# Mutational series of a nanobody designed against a cytokinin phosphoribohydrolase

The target is cytokinin riboside 5'-monophosphate phosphoribohydrolase from Micrococcales.

Target sequence: MLCKRLEGLYRRPVITRLTVFCGSTPGTDPRWVDFAHDVGAELARREIGLVYGAGGGGLMGAVAQGALDAGGEVIGVIPSFMIEREWGRDDLTEVHVVETMHERKALMADLTSAFLALPGGMGTLEEVFEVWTWRQIGLLDKPVGFLDADGFWTPLLESLRGISQAGFMSQASLDDVVVAPDLDAALAGLEARGSGTRLLRAVT

Starting nanobody (numbered sequentially, not by an antibody scheme): QLQLVESGGGLVQAGGSLRLSCTASGSTRIMGWFRQGPGKEREFVAYITVKKGNTYYADSVKGRFTISRDNAKNTLYLQMNSLKSEDTAVYYCAEKDEGSHESAVWGKGTRVTVSS

Here is the predicted structure of the unmutated complex.
Amino acid sequence: MLCKRLEGLYRRPVITRLTVFCGSTPGTDPRWVDFAHDVGAELARREIGLVYGAGGGGLMGAVAQGALDAGGEVIGVIPSFMIEREWGRDDLTEVHVVETMHERKALMADLTSAFLALPGGMGTLEEVFEVWTWRQIGLLDKPVGFLDADGFWTPLLESLRGISQAGFMSQASLDDVVVAPDLDAALAGLEARGSGTRLLRAVT
Amino acid sequence: QLQLVESGGGLVQAGGSLRLSCTASGSTRIMGWFRQGPGKEREFVAYITVKKGNTYYADSVKGRFTISRDNAKNTLYLQMNSLKSEDTAVYYCAEKDEGSHESAVWGKGTRVTVSS
């Protein structure tokens, strides 16, 4: 009965699966691991599947564990050459083995509704900038965001504004990425930028 | 101390079949097969999970190799069909605890040679 009412009163969310990019280490602040775990748990409670790189360490492991603890769908994508170092979890919903990092990102893009960067390092930046670029050049029509928890991404975003002011990135490109302080705001921003809502946006 | 013993390697003609086995002496979580061809780095072949028994394969062996496990005997198998010369390698059994970052435990390997 409750499921019927939800289906009858609400459209299914535009975001049914979310790809999360985040750090493979726990960082220096123990609250990052707890934060990532809480994000994973909340995605599961919202019936949003998690897509991630299948890594066991740091925030990657924490977000996956949080989603699994809450009974959520968790899909890992791992290149075969990383399996010797990073054996997968036994409890993931699905694992996809690919042969290259390019195939990994392409498959993650196919599986997902949107992308969200949690705190992380160089790998997180590489992944988020690649999918953001794919969206800007039309290879991908799925939204991208930064979860700017406790201002973690703020220095980067200030630098990107400077790059835009210098003329090397359009303001429209910069405005297209979601920046949000928490998961609720991030999901709302990503949903607003989904394929269906793109037809209603003003030209900027 | 060695905890994994592979067997079943040998010489086989291209197109032929071979079955490898690996007996573990202790508790295992995730088990898999890796191989190292002449002059190459070791590469992933297949692994199987403990609880659900899900199987995963490298693209180069999909549809030709089948990994399986007999939990009562703590024995891992690799059925290799339609063998090709590029399958020539030393095949290693490995195991690792679920979610552990510790190094996997490796067997000594069993040689497979595929002749044309």

All structures and binding effects described here are computational predictions rather than measurements.

## 1. Y56T

Y56T shortens binder Tyr56, whose ring rests against Val95 and Val97 in a target strand. The mutation is computed to be strongly unfavorable relative to the starting design, which serves as the reference. No reliable complex is obtained; threonine probably cannot cover the valines as tyrosine does.

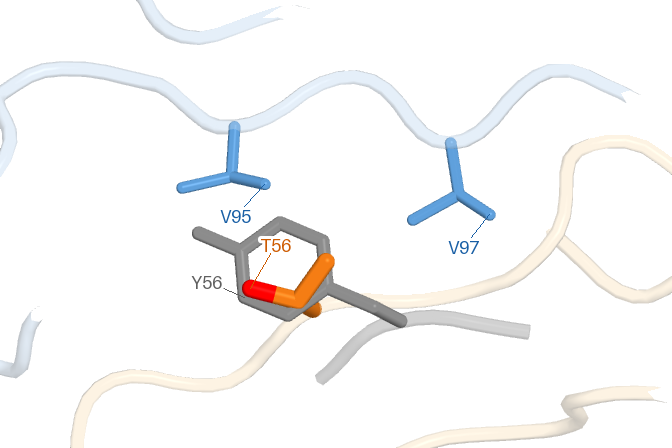
Y56T beside target Val95 and Val97, with the old side chain gray, the new one orange and target residues blue. In every panel, a dashed line is a polar contact in that particular model; the text goes by what most predictions agree on, which may be fewer bonds.

## 2. I30R

Binder Ile30 lies against target Trp87 and Gly88, and I30R makes it long and positively charged. The variant ranks far worse. Its placement is uncertain, but a compact hydrophobic group plausibly suits the tryptophan ring better.

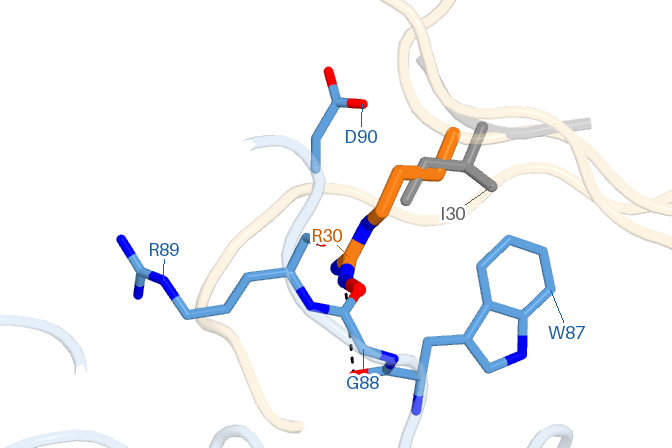
I30R with target Trp87, Gly88, Arg89 and Asp90.

## 3. K52P

K52P replaces binder Lys52, which only grazes target Asp90 and Leu92. The predicted effect is strongly negative. No dependable binding geometry emerges. Since little direct contact is at stake, proline may act by restricting the backbone of the binder loop.

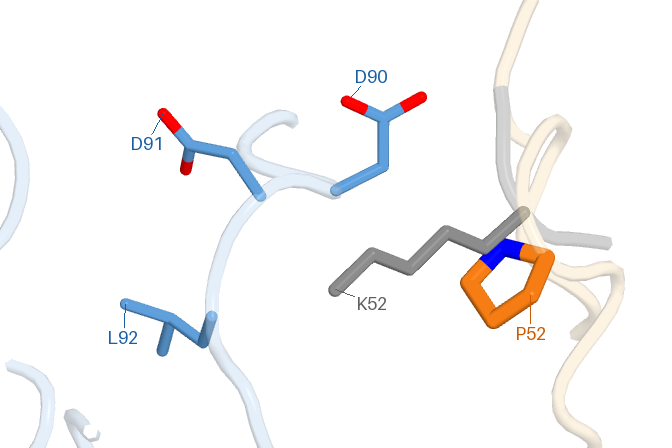
K52P with target Asp90, Asp91 and Leu92.

## 4. T49N

Binder Thr49 sits against target Asp90 and hydrogen-bonds to it; T49N exchanges its hydroxyl for a longer amide. This is predicted to be highly deleterious. The binder cannot be placed with confidence, possibly because asparagine needs more room than this site offers.

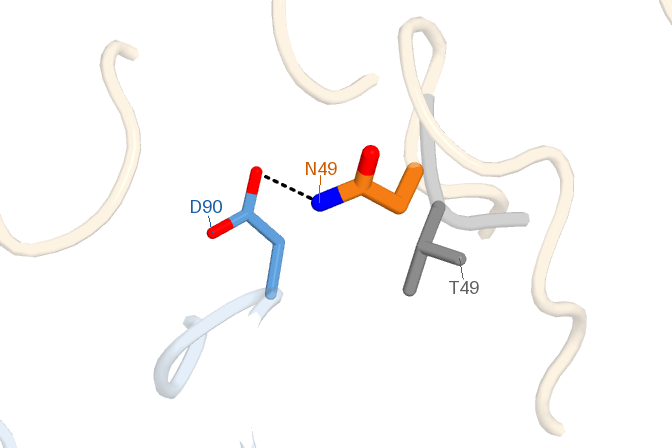
T49N beside target Asp90.

## 5. Y56W

Y56W enlarges the binder ring that covers target Val95 and Val97. It ranks far worse than the reference and yields no trustworthy complex. Together with round 1, this suggests a specific fit for tyrosine that neither a smaller nor a bulkier residue reproduces.

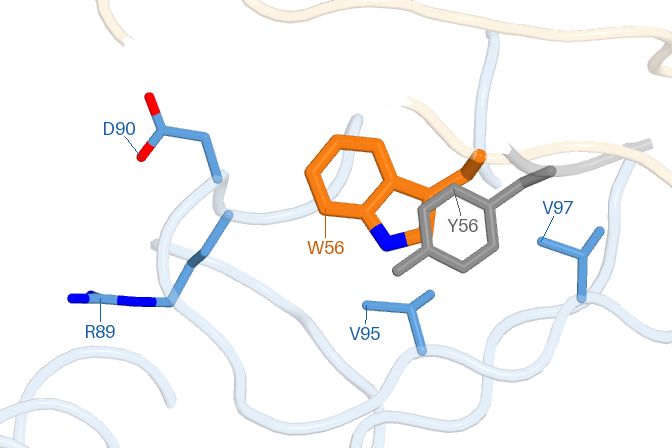
Y56W with target Arg89, Asp90, Val95 and Val97.

## 6. T49A

T49A removes the hydroxyl through which binder Thr49 bonds to target Asp90. The modelled interface improves, and the variant becomes the reference.

Ala49 still touches Asp90, without the hydrogen bond. Binder Lys51 loses its packing and backbone hydrogen bond with Asp90, while binder Lys52 gains contact with target Asp91. Given the asparagine result, a small residue here may let the facing loops settle together more comfortably, outweighing the lost bonds.

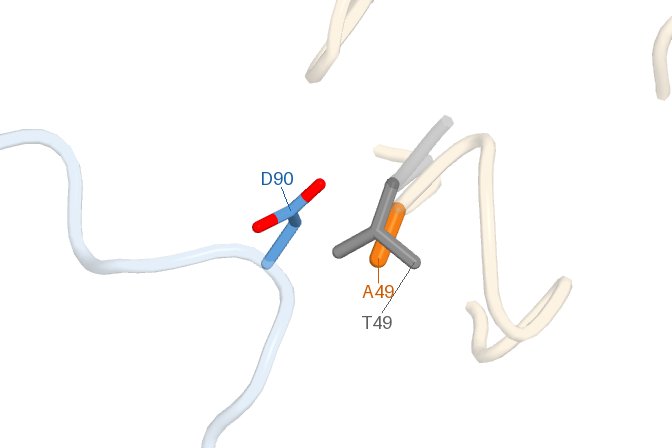
T49A beside target Asp90.

## 7. E95A

Binder Glu95 makes only marginal contact with target Trp87, and E95A removes its carboxylate. The mutation is predicted to be beneficial and joins T49A in the reference.

Ala95 is just as peripheral, but binder Arg29 gains a hydrogen bond to the backbone of target Gly88. The benefit is therefore probably indirect. Removing a negative charge might also ease the approach to a target loop bearing Asp90 and Asp91.

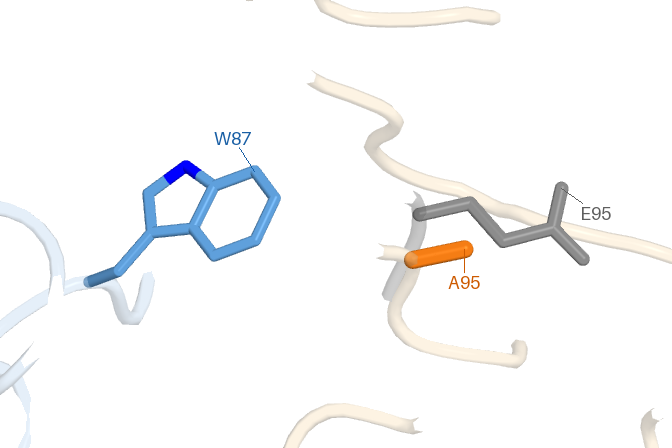
E95A near target Trp87.

## 8. I30D

I30D puts a carboxylate in place of binder Ile30, which contacts target Trp87 in the current reference. The predicted effect is large and negative. No reliable geometry is available, but with both charge signs now disfavored, loss of nonpolar contact is the simplest shared explanation.

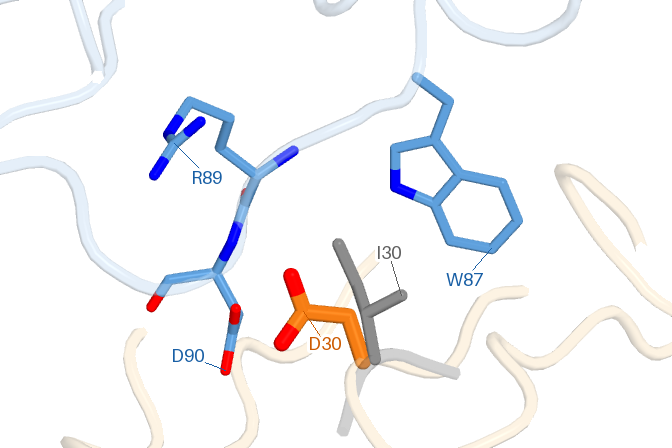
I30D laid onto the earlier design's pose, with target Trp87, Arg89 and Asp90.

## 9. N54K

Binder Asn54 has no persistent target contact, and N54K gives it a longer, basic side chain. The mutation is computed to be highly unfavorable, and the complex is poorly defined. Contacts do not explain this; asparagine may support the shape of the binder loop.

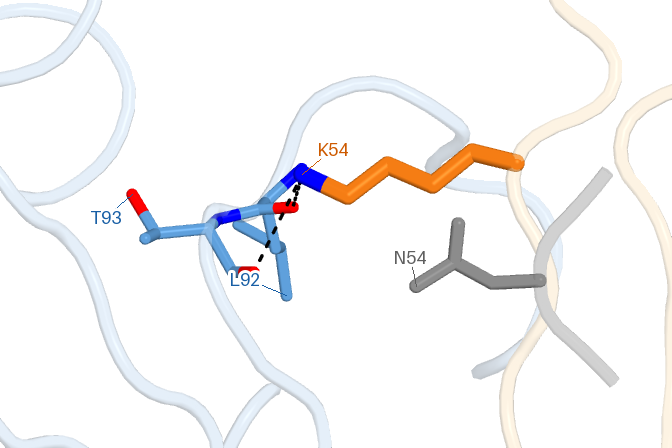
N54K with target Leu92 and Thr93.

## 10. S103I

S103I introduces a branched hydrophobic group at binder Ser103, which does not steadily touch the target. The variant ranks worse. Ile103 makes no lasting contact either, but binder Arg29 loses its bond to target Gly88, and binder Tyr47 loses contact with target Trp87. These losses suggest an indirect shift in how the binder sits.

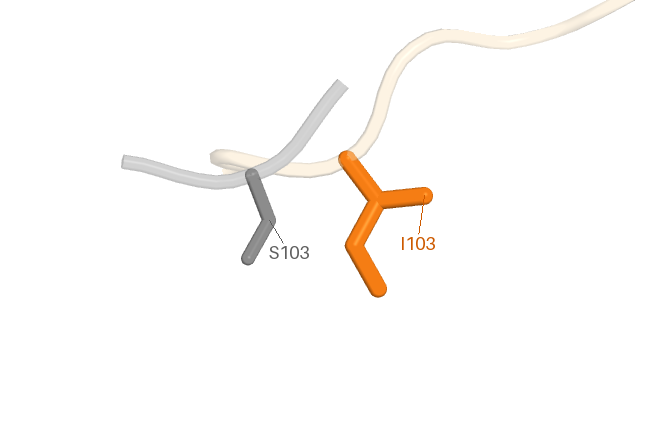
S103I, with no target residue close enough to be drawn.

## 11. R29Y

R29Y replaces binder Arg29, which hydrogen-bonds to the target Gly88 backbone and lies against target Asp90 in a salt bridge. The modelled interface deteriorates. Tyr29 merely brushes Asp90, probably because a neutral ring cannot match the charge and hydrogen-bond donors that arginine offers this acidic loop.

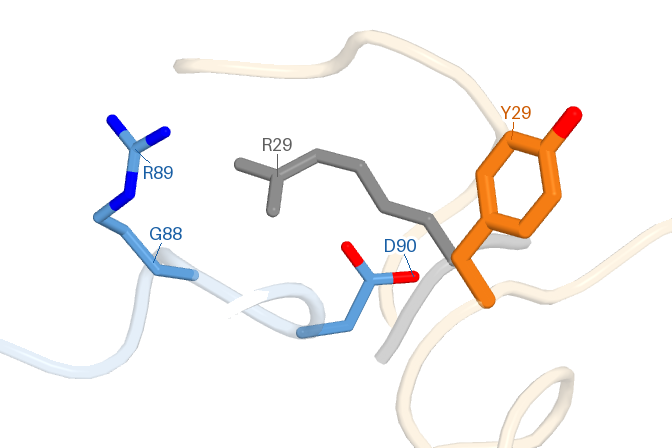
R29Y with target Gly88, Arg89 and Asp90.

## 12. A104N

Binder Ala104 touches target Trp87, and A104N extends it with an amide. The change is computed to be favorable and is carried forward with T49A and E95A.

Asn104 keeps the packing and adds hydrogen bonds to Trp87 and the backbone of target Glu84. These apparently outweigh the loss of a bond between binder Lys96 and the Trp87 backbone.

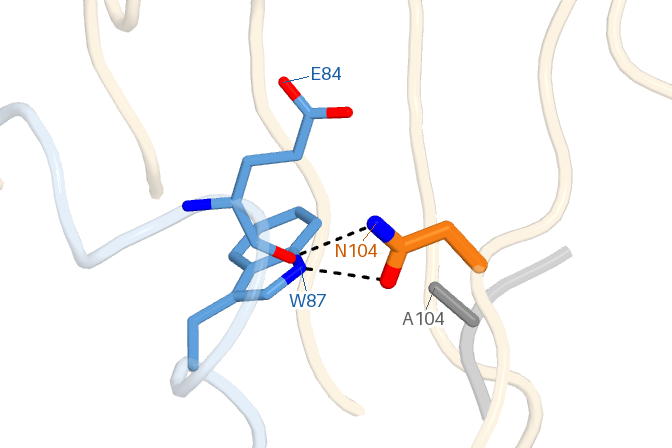
A104N with target Glu84 and Trp87.

## 13. N104M

N104M substitutes a flexible, nonpolar side chain for the binder amide that bonds to target Glu84 and Trp87. The modelled interface deteriorates sharply.

Met104 touches both residues but hydrogen-bonds to neither. Binder Lys96 regains its bond to the Trp87 backbone and loses contact with target Gly88. Packing alone seems a poor substitute at a site where the target presents polar groups.

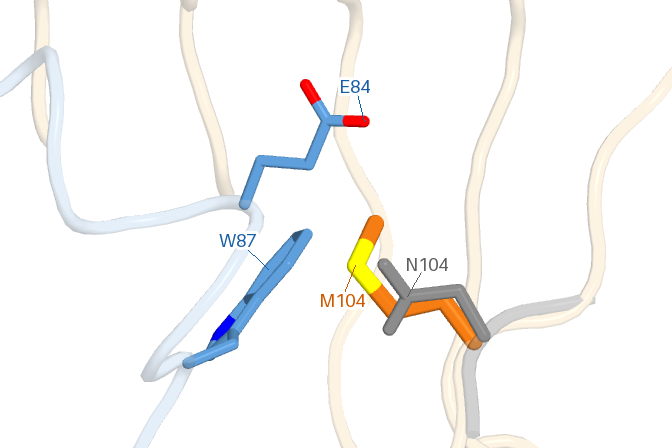
N104M with target Glu84 and Trp87.

## 14. M31V

Binder Met31 scarcely reaches target Trp87, and M31V makes it shorter and branched. This is predicted to be strongly deleterious.

Val31 remains marginal to the interface. Binder Phe44 gains contact with target Val97, but binder Asn104 loses its bond to Trp87 and binder Lys96 its contact with target Gly88. Methionine may help position these residues through packing within the nanobody.

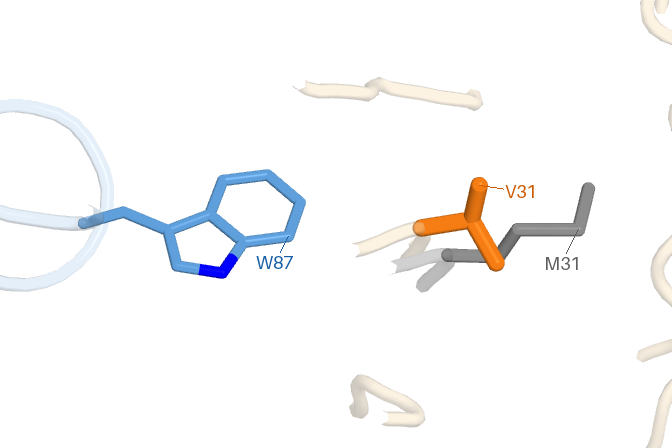
M31V near target Trp87.

## 15. Y56F

Y56F removes only the hydroxyl of binder Tyr56, which now rests on target Val95. The variant ranks far worse than the reference.

Phe56 retains the Val95 contact, while binder Lys96 no longer touches target Gly88. These differences do not readily explain so large an effect. All three substitutions at position 56 remove the phenolic hydroxyl, so it may matter despite making no evident bond to the target.

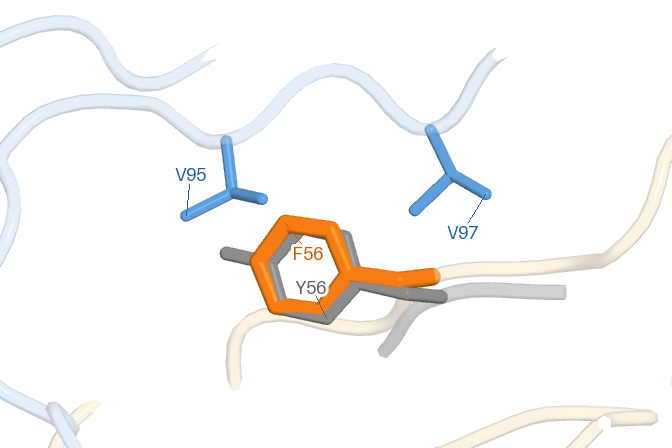
Y56F with target Val95 and Val97.

## 16. M31Y

M31Y places an aromatic ring at binder Met31, which has only a glancing contact with target Trp87. The mutation is computed to be very unfavorable, and no reliable complex results. Taken with M31V, this suggests that flexible, unbranched methionine fills a space that suits neither valine nor tyrosine.

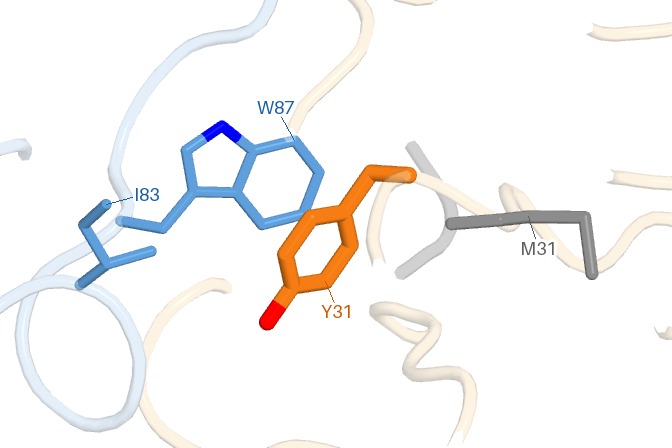
M31Y with target Ile83 and Trp87.

## Final design

The best design is the reference from round 12, carrying T49A, E95A and A104N. It ranks far better than the start, and its interface is predicted with moderate confidence.

Final sequence: QLQLVESGGGLVQAGGSLRLSCTASGSTRIMGWFRQGPGKEREFVAYIAVKKGNTYYADSVKGRFTISRDNAKNTLYLQMNSLKSEDTAVYYCAAKDEGSHESNVWGKGTRVTVSS

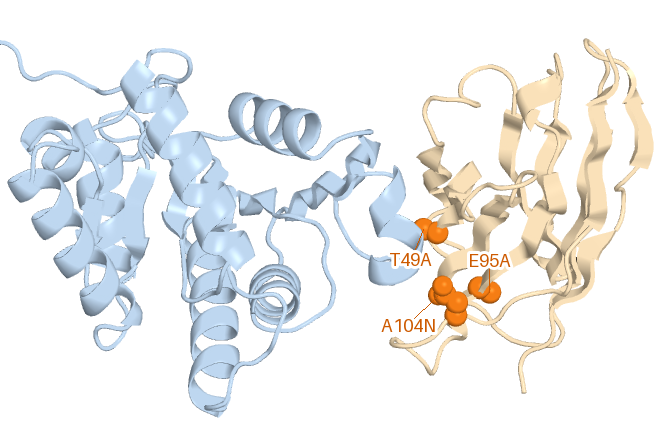
The final complex, with the target pale blue, the binder pale orange and side chains that differ from the start as orange spheres.

## What the predictions favor against this target

The modelled interface centers on target Trp87, surrounded by binder Ile30, Phe34, Tyr47, Ala94, Lys96 and Asn104. The predictions favor a hydrophobic residue at binder position 30 and a short amide at 104 that bonds to both Trp87 and the target Glu84 backbone. For the loop around target Asp90, they favor arginine at 29 and a small side chain at 49. Alanine is preferred to glutamate at 95, probably indirectly.

Target Val95 is best met by tyrosine at binder position 56, where even phenylalanine ranks far lower. Other modelled contacts are untested by mutation: binder Arg42 forms a salt bridge with target Glu84, which binder Trp106 also touches; binder Phe44 covers target Ser80 and Ile83; and the binder Asp59 backbone bonds to target Glu99.

The predictions disfavor charge at binder position 30, tyrosine at 29, asparagine at 49 and methionine at 104. They also favor keeping binder Met31, Lys52, Asn54 and Ser103 over the replacements tried, so sparse target contact does not mean that a position is free to change.